User: A serine of the kind that carries a phosphopantetheine arm marks the site on my target, a phosphopantetheine-binding protein from Actinomycetes. The binder is an antibody Fv.

Target: MTNTEAALTQAHTRVVGTLSEMIRRDVGALSADKRIVDDLGLDSTSILELLMKLEDEFGVEFDPDTFEPRHFETIGTLTEYVAGQAEEQD

Starting design: VH: QVQLQQSGPRLVRPSQTLSLTCAISGDSISEKLYFWSWIRQSPSRGLEWLGRTLAYLSGLNDYAVSVKSRITVNPDTSRNQFTLQLNSVTPEDTALYYCARQEYNEETAGTDPFDYWGQGTLVTVSS VL: QSALTQPASVSGSPGQSITISCTGTSSDVGGYEYVNWYQQHPDKAPKVLLYEVSKRPSGVSSRFSGSKSGNTASLTISGLQAEDQADYHCSSKADEDPVVFGGGTKLTVL

Structure prediction before any mutation:
Amino acid sequence: MTNTEAALTQAHTRVVGTLSEMIRRDVGALSADKRIVDDLGLDSTSILELLMKLEDEFGVEFDPDTFEPRHFETIGTLTEYVAGQAEEQD
Amino acid sequence: QVQLQQSGPRLVRPSQTLSLTCAISGDSISEKLYFWSWIRQSPSRGLEWLGRTLAYLSGLNDYAVSVKSRITVNPDTSRNQFTLQLNSVTPEDTALYYCARQEYNEETAGTDPFDYWGQGTLVTVSS
Amino acid sequence: QSALTQPASVSGSPGQSITISCTGTSSDVGGYEYVNWYQQHPDKAPKVLLYEVSKRPSGVSSRFSGSKSGNTASLTISGLQAEDQADYHCSSKADEDPVVFGGGTKLTVL
Repeated sequence: MTNTEAALTQAHTRVVGTLSEMIRRDVGALSADKRIVDDLGLDSTSILELLMKLEDEFGVEFDPDTFEPRHFETIGTLTEYVAGQAEEQD
Repeated sequence: QVQLQQSGPRLVRPSQTLSLTCAISGDSISEKLYFWSWIRQSPSRGLEWLGRTLAYLSGLNDYAVSVKSRITVNPDTSRNQFTLQLNSVTPEDTALYYCARQEYNEETAGTDPFDYWGQGTLVTVSS
Repeated sequence: QSALTQPASVSGSPGQSITISCTGTSSDVGGYEYVNWYQQHPDKAPKVLLYEVSKRPSGVSSRFSGSKSGNTASLTISGLQAEDQADYHCSSKADEDPVVFGGGTKLTVL
């Protein structure tokens, strides 16, 4: 497993763990293809809460200027964003 | 003091796009955790929340289920304003349109009341 | 159709108390403690009266109080005064939308 693959796997685990703490409804498995809004039912308030929890989990500060709508499309695209931000700030 | 100043056409033909602008003074649209909303009011339906933008996160938006297929809210941080676009309007979209601010508070999960409102714009949808 | 049900009108005499109801479902009023009330005088934007069911912003008279039981929130105005004549709107967090409003109540002070 490459260093990048290991970092993405670890980031995915942390993102899913954080989502599990937040989601009060049964939404099924938290796979990478789950849509954050459509499948998980998160609105902008919940997504903001998620980002704040992920900053704490990863020990980083996300730059709002780097966010794009696609980053919040699925668990997978969010994981890629978070992993990239964590690597840049190491 | 924070002021929200609305502008835009007051008459729109059916099937066209309703577009309004809300300019903010006395605060920054994007440097604090505020939700910036569009709300409309009609005699038959009262107040209706339409959508909001969290400009702090570069246009992370929520839209009401009833208009989700037709609405776009866009922040414009360089002009310190945000816009409403409502596509494919019908006479049922005739209403008094407001923009409004809602402070984000972590304890209330973004359900704080709308504390500042624009002056309102009456938009008539008619042939 | 508004998401929350309010009476269309309520009336009272100066000095009396009146109550305005705001009824939803377990998916909004019943499911959350985030009911707000707004007062709106003619030709003006709504103004915050109460938030989080019963909390008053600075500058709002203690004559205004709020409560919630089950799927119904209530605004009570005691010691009714002429300037209380206005429209009153409730709002709540809901499952589908972050904000839903009631249809509004016109209060007439006789």

How do they meet?

Model: Every structure and outcome here is predicted by a model, not measured. Numbering is sequential along each chain, with H: and L: marking the binder's heavy and light chains and no prefix for the target.

That serine, Ser44, hydrogen-bonds to H:Asp62, and neighboring Thr45 to H:Arg52. Hydrophobic side chains from the heavy-chain loops cover Ile47, Leu48, Leu51, Pro64 and Phe67.

User: The first round combines H:F35I and H:Y104R. H:Phe35 rests on Ser44 and Thr45, and H:Tyr104 on Thr45 and Leu48. What happens?

Model: The predicted effect is neutral, so the starting design remains the baseline. H:Ile35 keeps Thr45 and H:Arg104 keeps Leu48, which apparently suffices without the rings.

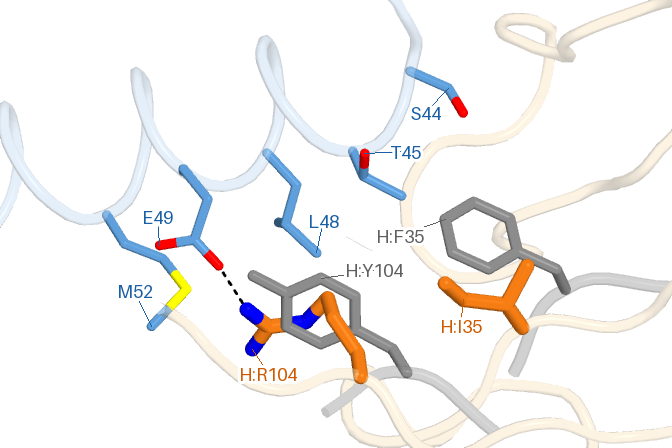
H:F35I and H:Y104R near Ser44, Thr45 and Leu48, with old side chains gray, new ones orange and target residues blue. Throughout, dashed lines are the polar contacts of just the one model drawn; a bond that most other predictions lack is treated as absent in the text.

User: What about H:S58A, where the CDR-H2 serine only grazes Phe67?

Model: It is computed to be favorable and joins the baseline. H:Ala58 nestles against Phe67, Glu68 and Pro69, where a methyl probably suits the nonpolar rings better than a hydroxyl does.

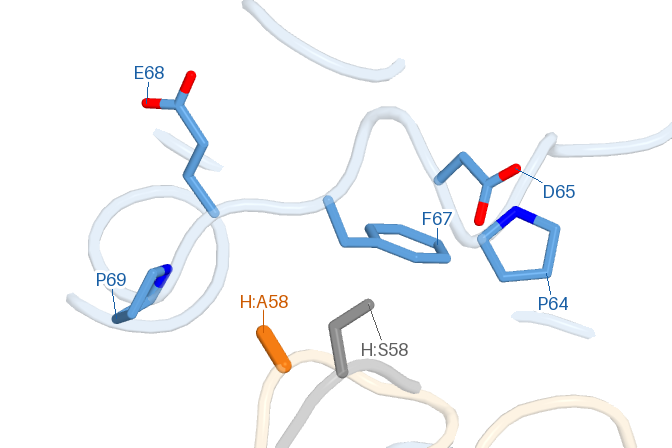
H:S58A beside Phe67, Glu68 and Pro69.

User: H:Y104E replaces the CDR-H3 ring now lying across Thr45, Leu48 and Met52. How does it fare?

Model: The predicted effect is negative, and tyrosine stays. No reliable pose emerges, but a carboxylate is plausibly a poor partner for leucine and methionine, especially near Glu49.

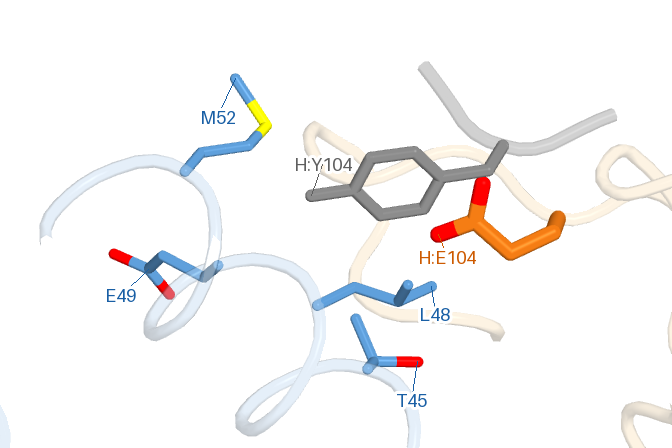
H:Y104E with Thr45, Leu48, Glu49 and Met52.

User: And H:L54I with H:E106F? H:Leu54 touches Leu48, while H:Glu106 touches Met52.

Model: The modelled interaction gets much weaker, and neither edit is kept. The antibody's placement becomes uncertain. Isoleucine's branching near the backbone or phenylalanine's bulk could disturb the fit, but their effects cannot be separated.

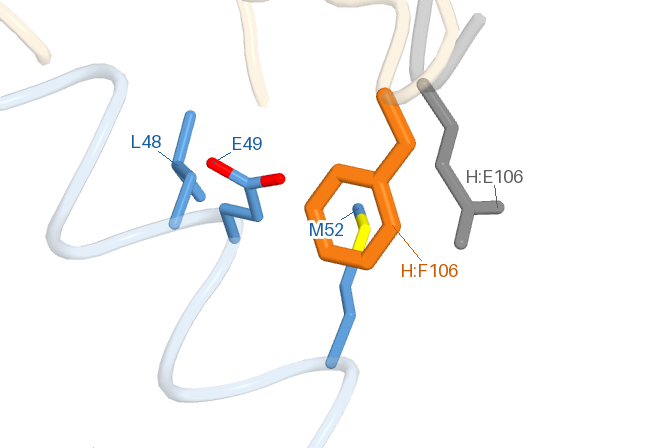
H:E106F, superimposed on the earlier design's pose, near Leu48, Glu49 and Met52.

User: What if H:L54A alone shortens that leucine against Leu48?

Model: The predicted effect is strongly positive, making this the baseline. H:Ala54 has no lasting target contact, but H:Ala109 now meets Glu49. Removing bulk may let the surrounding loops settle better, which isoleucine, as large as leucine, would not allow.

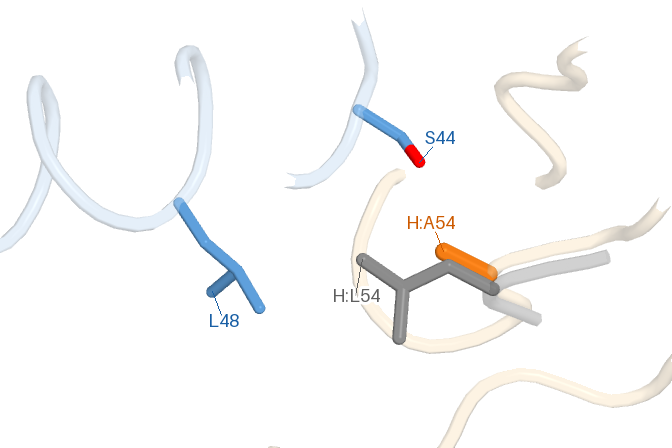
H:L54A near Ser44 and Leu48.

User: H:Ala58 sits against Phe67, Glu68 and Pro69. What does H:A58N do?

Model: It is far inferior by the score, so alanine remains. There is no trustworthy pose to inspect, though the amide may be too large and polar for this spot.

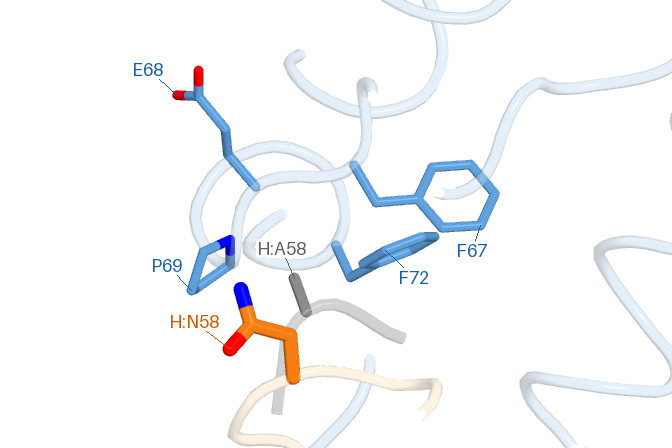
H:A58N beside Phe67, Glu68, Pro69 and Phe72.

User: And H:A58F, replacing the same alanine against the same residues?

Model: That is computed to be highly unfavorable and is dropped. The pose is again unresolved. Since phenylalanine is nonpolar, limited room is the likelier problem.

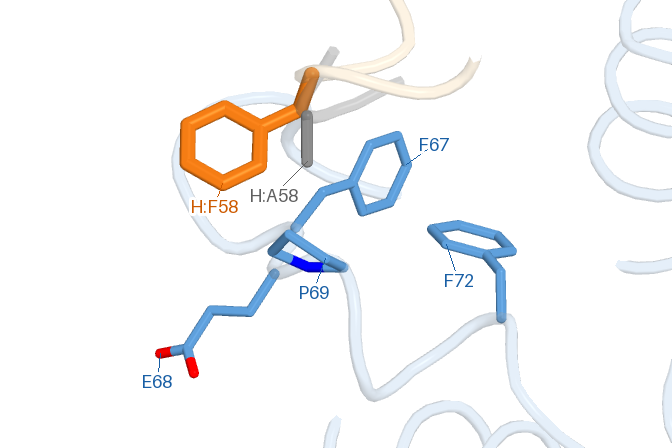
H:A58F beside Phe67, Glu68, Pro69 and Phe72.

User: In CDR-H2, H:Tyr56 contacts Leu48, Pro64 and Phe67. How does H:Y56L compare?

Model: The modelled interaction gets far weaker, and the baseline holds. Leucine reaches Leu48 and Pro64 but misses Phe67. Although H:Leu57 gains Ile47, H:Arg52 loses its salt bridge to Asp43, and H:Leu60 leaves Ser44 and Ile47. The tyrosine seems to help position the whole loop.

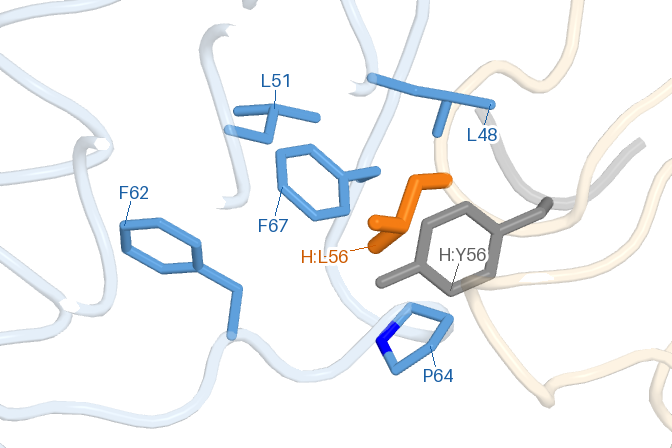
H:Y56L among Leu48, Leu51, Pro64 and Phe67.

User: This round combines H:F35H, H:R52K and H:Y56W. H:Phe35 touches Ser44 and Leu48, H:Arg52 pairs with Asp43 and hydrogen-bonds to Ser44 and Thr45, and H:Tyr56 covers Leu48, Pro64 and Phe67. What follows?

Model: Together they have a strongly negative predicted effect, and all are discarded. No dependable pose is found. Histidine is more polar, lysine has fewer ways to hydrogen-bond, and tryptophan is bulkier, so any of them could contribute.

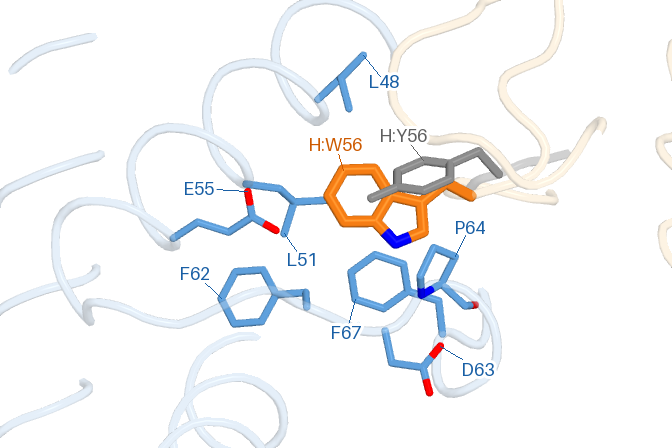
H:Y56W among Leu48, Leu51, Pro64 and Phe67.

User: What about H:Y104F with H:D112H? The tyrosine lies on Thr45, Leu48 and Met52, while the aspartate has no regular target partner.

Model: The pair is superior by the score and enters the baseline. H:Phe104 keeps those contacts, and H:His112 stays off the target. Arg24 gains a hydrogen bond with L:Tyr32 and a salt bridge with L:Asp95. Engaging the light chain may explain the gain, though neither edit can be credited alone.

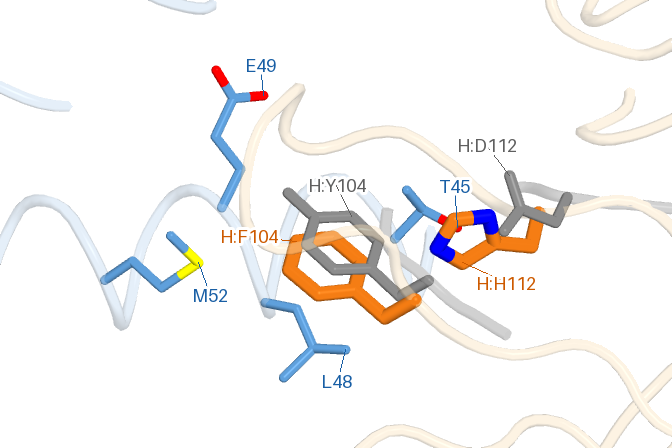
H:Y104F and H:D112H, shown with Thr45, Leu48 and Met52.

User: H:S30N changes a CDR-H1 serine with no stable target contact. Does it matter?

Model: The modelled interaction is essentially unchanged, and the baseline stands. The asparagine also stays clear of the target, which probably explains it, although H:Leu57 picks up Ser44.

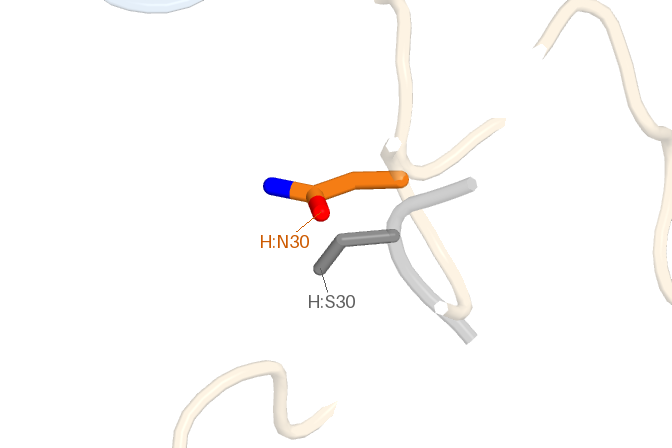
H:S30N, with no target residue close enough to draw.

User: In CDR-L3, L:K93Y comes with L:D95V. L:Lys93 makes no consistent target contact, and L:Asp95 pairs with Arg24. What is the result?

Model: The combination is computed to be unfavorable and is set aside. L:Tyr93 hydrogen-bonds to Asp43 and Ser46 and leans on Asp43 and Thr45, but valine gives up the salt bridge. Ser44 also trades H:Leu60 for H:Leu57. Losing the charge pair may outweigh what tyrosine adds.

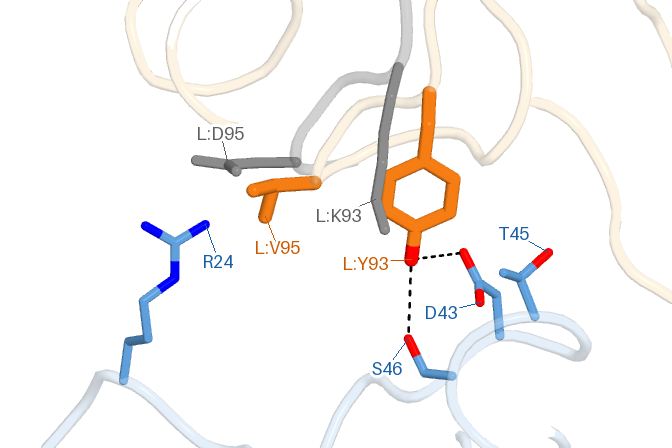
L:K93Y and L:D95V near Arg24, Asp43, Thr45 and Ser46.

User: Between those positions, L:Ala94 has no persistent contact with the target. What does L:A94S do?

Model: It is about level by the score and is not adopted. Serine finds no target partner either, so its hydroxyl seems to add nothing.

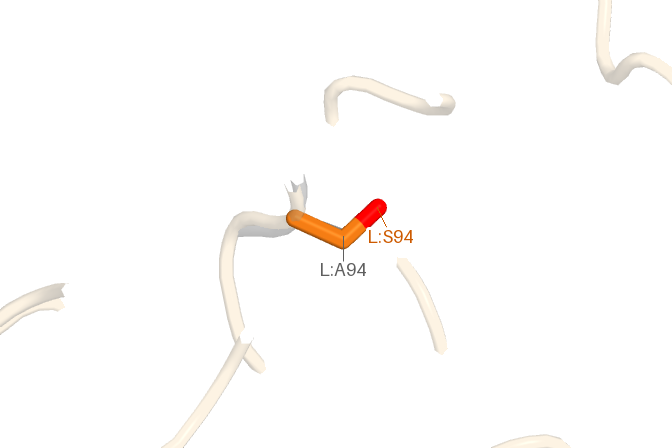
L:A94S, with no target residue within drawing range.

User: Suppose H:S30N, H:P113G and L:K93Y come together. None of the old residues steadily touches the target.

Model: The modelled interaction gets stronger, and all three enter the baseline. L:Tyr93 again hydrogen-bonds to Asp43 and Ser46 and rests on Asp43 and Thr45, now with L:Asp95 intact. H:Asn30 and H:Gly113 stay off the target, and H:Phe35 loses a contact with Thr45. The tyrosine's bonds are a plausible cause, but glycine could also relax CDR-H3, and this round does not separate them.

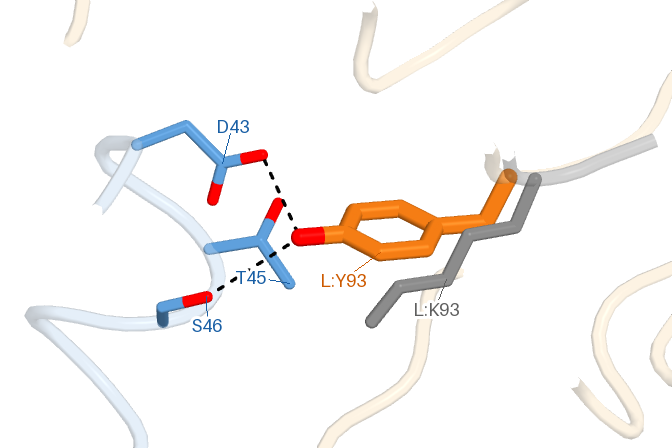
L:K93Y beside Asp43, Thr45 and Ser46.

User: How does H:A58D fare, at the alanine touching Phe67, Glu68 and Pro69?

Model: Its predicted effect is strongly negative, so alanine is retained. Aspartate keeps only Pro69. It probably fits poorly in this tight spot, and Glu68 may repel it.

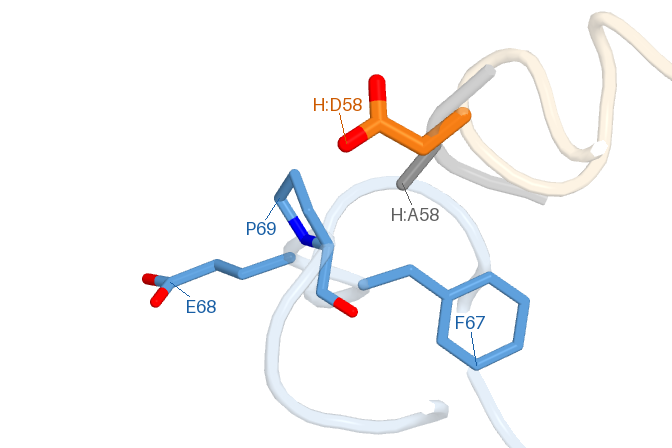
H:A58D beside Phe67, Glu68 and Pro69.

User: Which design is best overall?

Model: The one carrying H:S30N, H:L54A, H:S58A, H:Y104F, H:D112H, H:P113G and L:K93Y. It is far superior to the start by the score, and its interface is predicted with confidence.

Final design: VH: QVQLQQSGPRLVRPSQTLSLTCAISGDSINEKLYFWSWIRQSPSRGLEWLGRTAAYLAGLNDYAVSVKSRITVNPDTSRNQFTLQLNSVTPEDTALYYCARQEFNEETAGTHGFDYWGQGTLVTVSS VL: QSALTQPASVSGSPGQSITISCTGTSSDVGGYEYVNWYQQHPDKAPKVLLYEVSKRPSGVSSRFSGSKSGNTASLTISGLQAEDQADYHCSSYADEDPVVFGGGTKLTVL

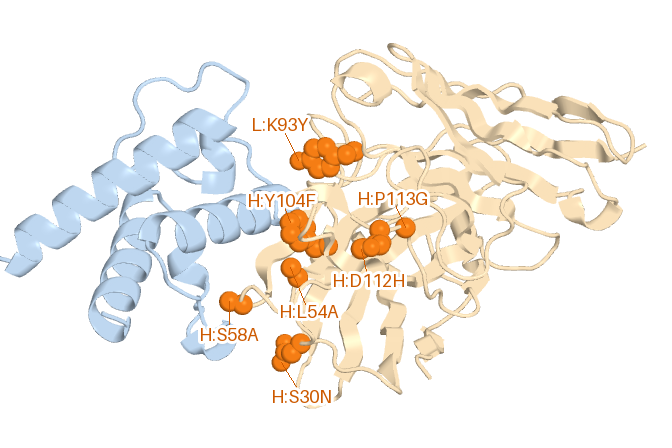
The whole final complex, with the target pale blue, the binder pale orange and side chains that differ from the start as orange spheres.

User: What does this target want from a binder?

Model: The predictions favor hydrophobic cover around Leu48, supplied by H:Leu33, H:Phe35, H:Tyr56, H:Leu57 and H:Phe104 and extending to Met52, Pro64, Phe67 and Phe72. They also favor small side chains in CDR-H2: H:Ala54 seems to make room, and H:Ala58 fits against Phe67, Glu68 and Pro69.

The polar side takes hydrogen bonds, with H:Asp62 at Ser44, H:Arg52 at Thr45, and L:Tyr93 at Asp43 and Ser46. Arg24 is met by L:Tyr32 and the negative charge of L:Asp95.

The predictions argue against larger or more polar replacements for H:Ala58, leucine in place of H:Tyr56, and glutamate in place of H:Phe104. Less directly, since the evidence comes from combined edits, they favor keeping the salt bridge to Arg24.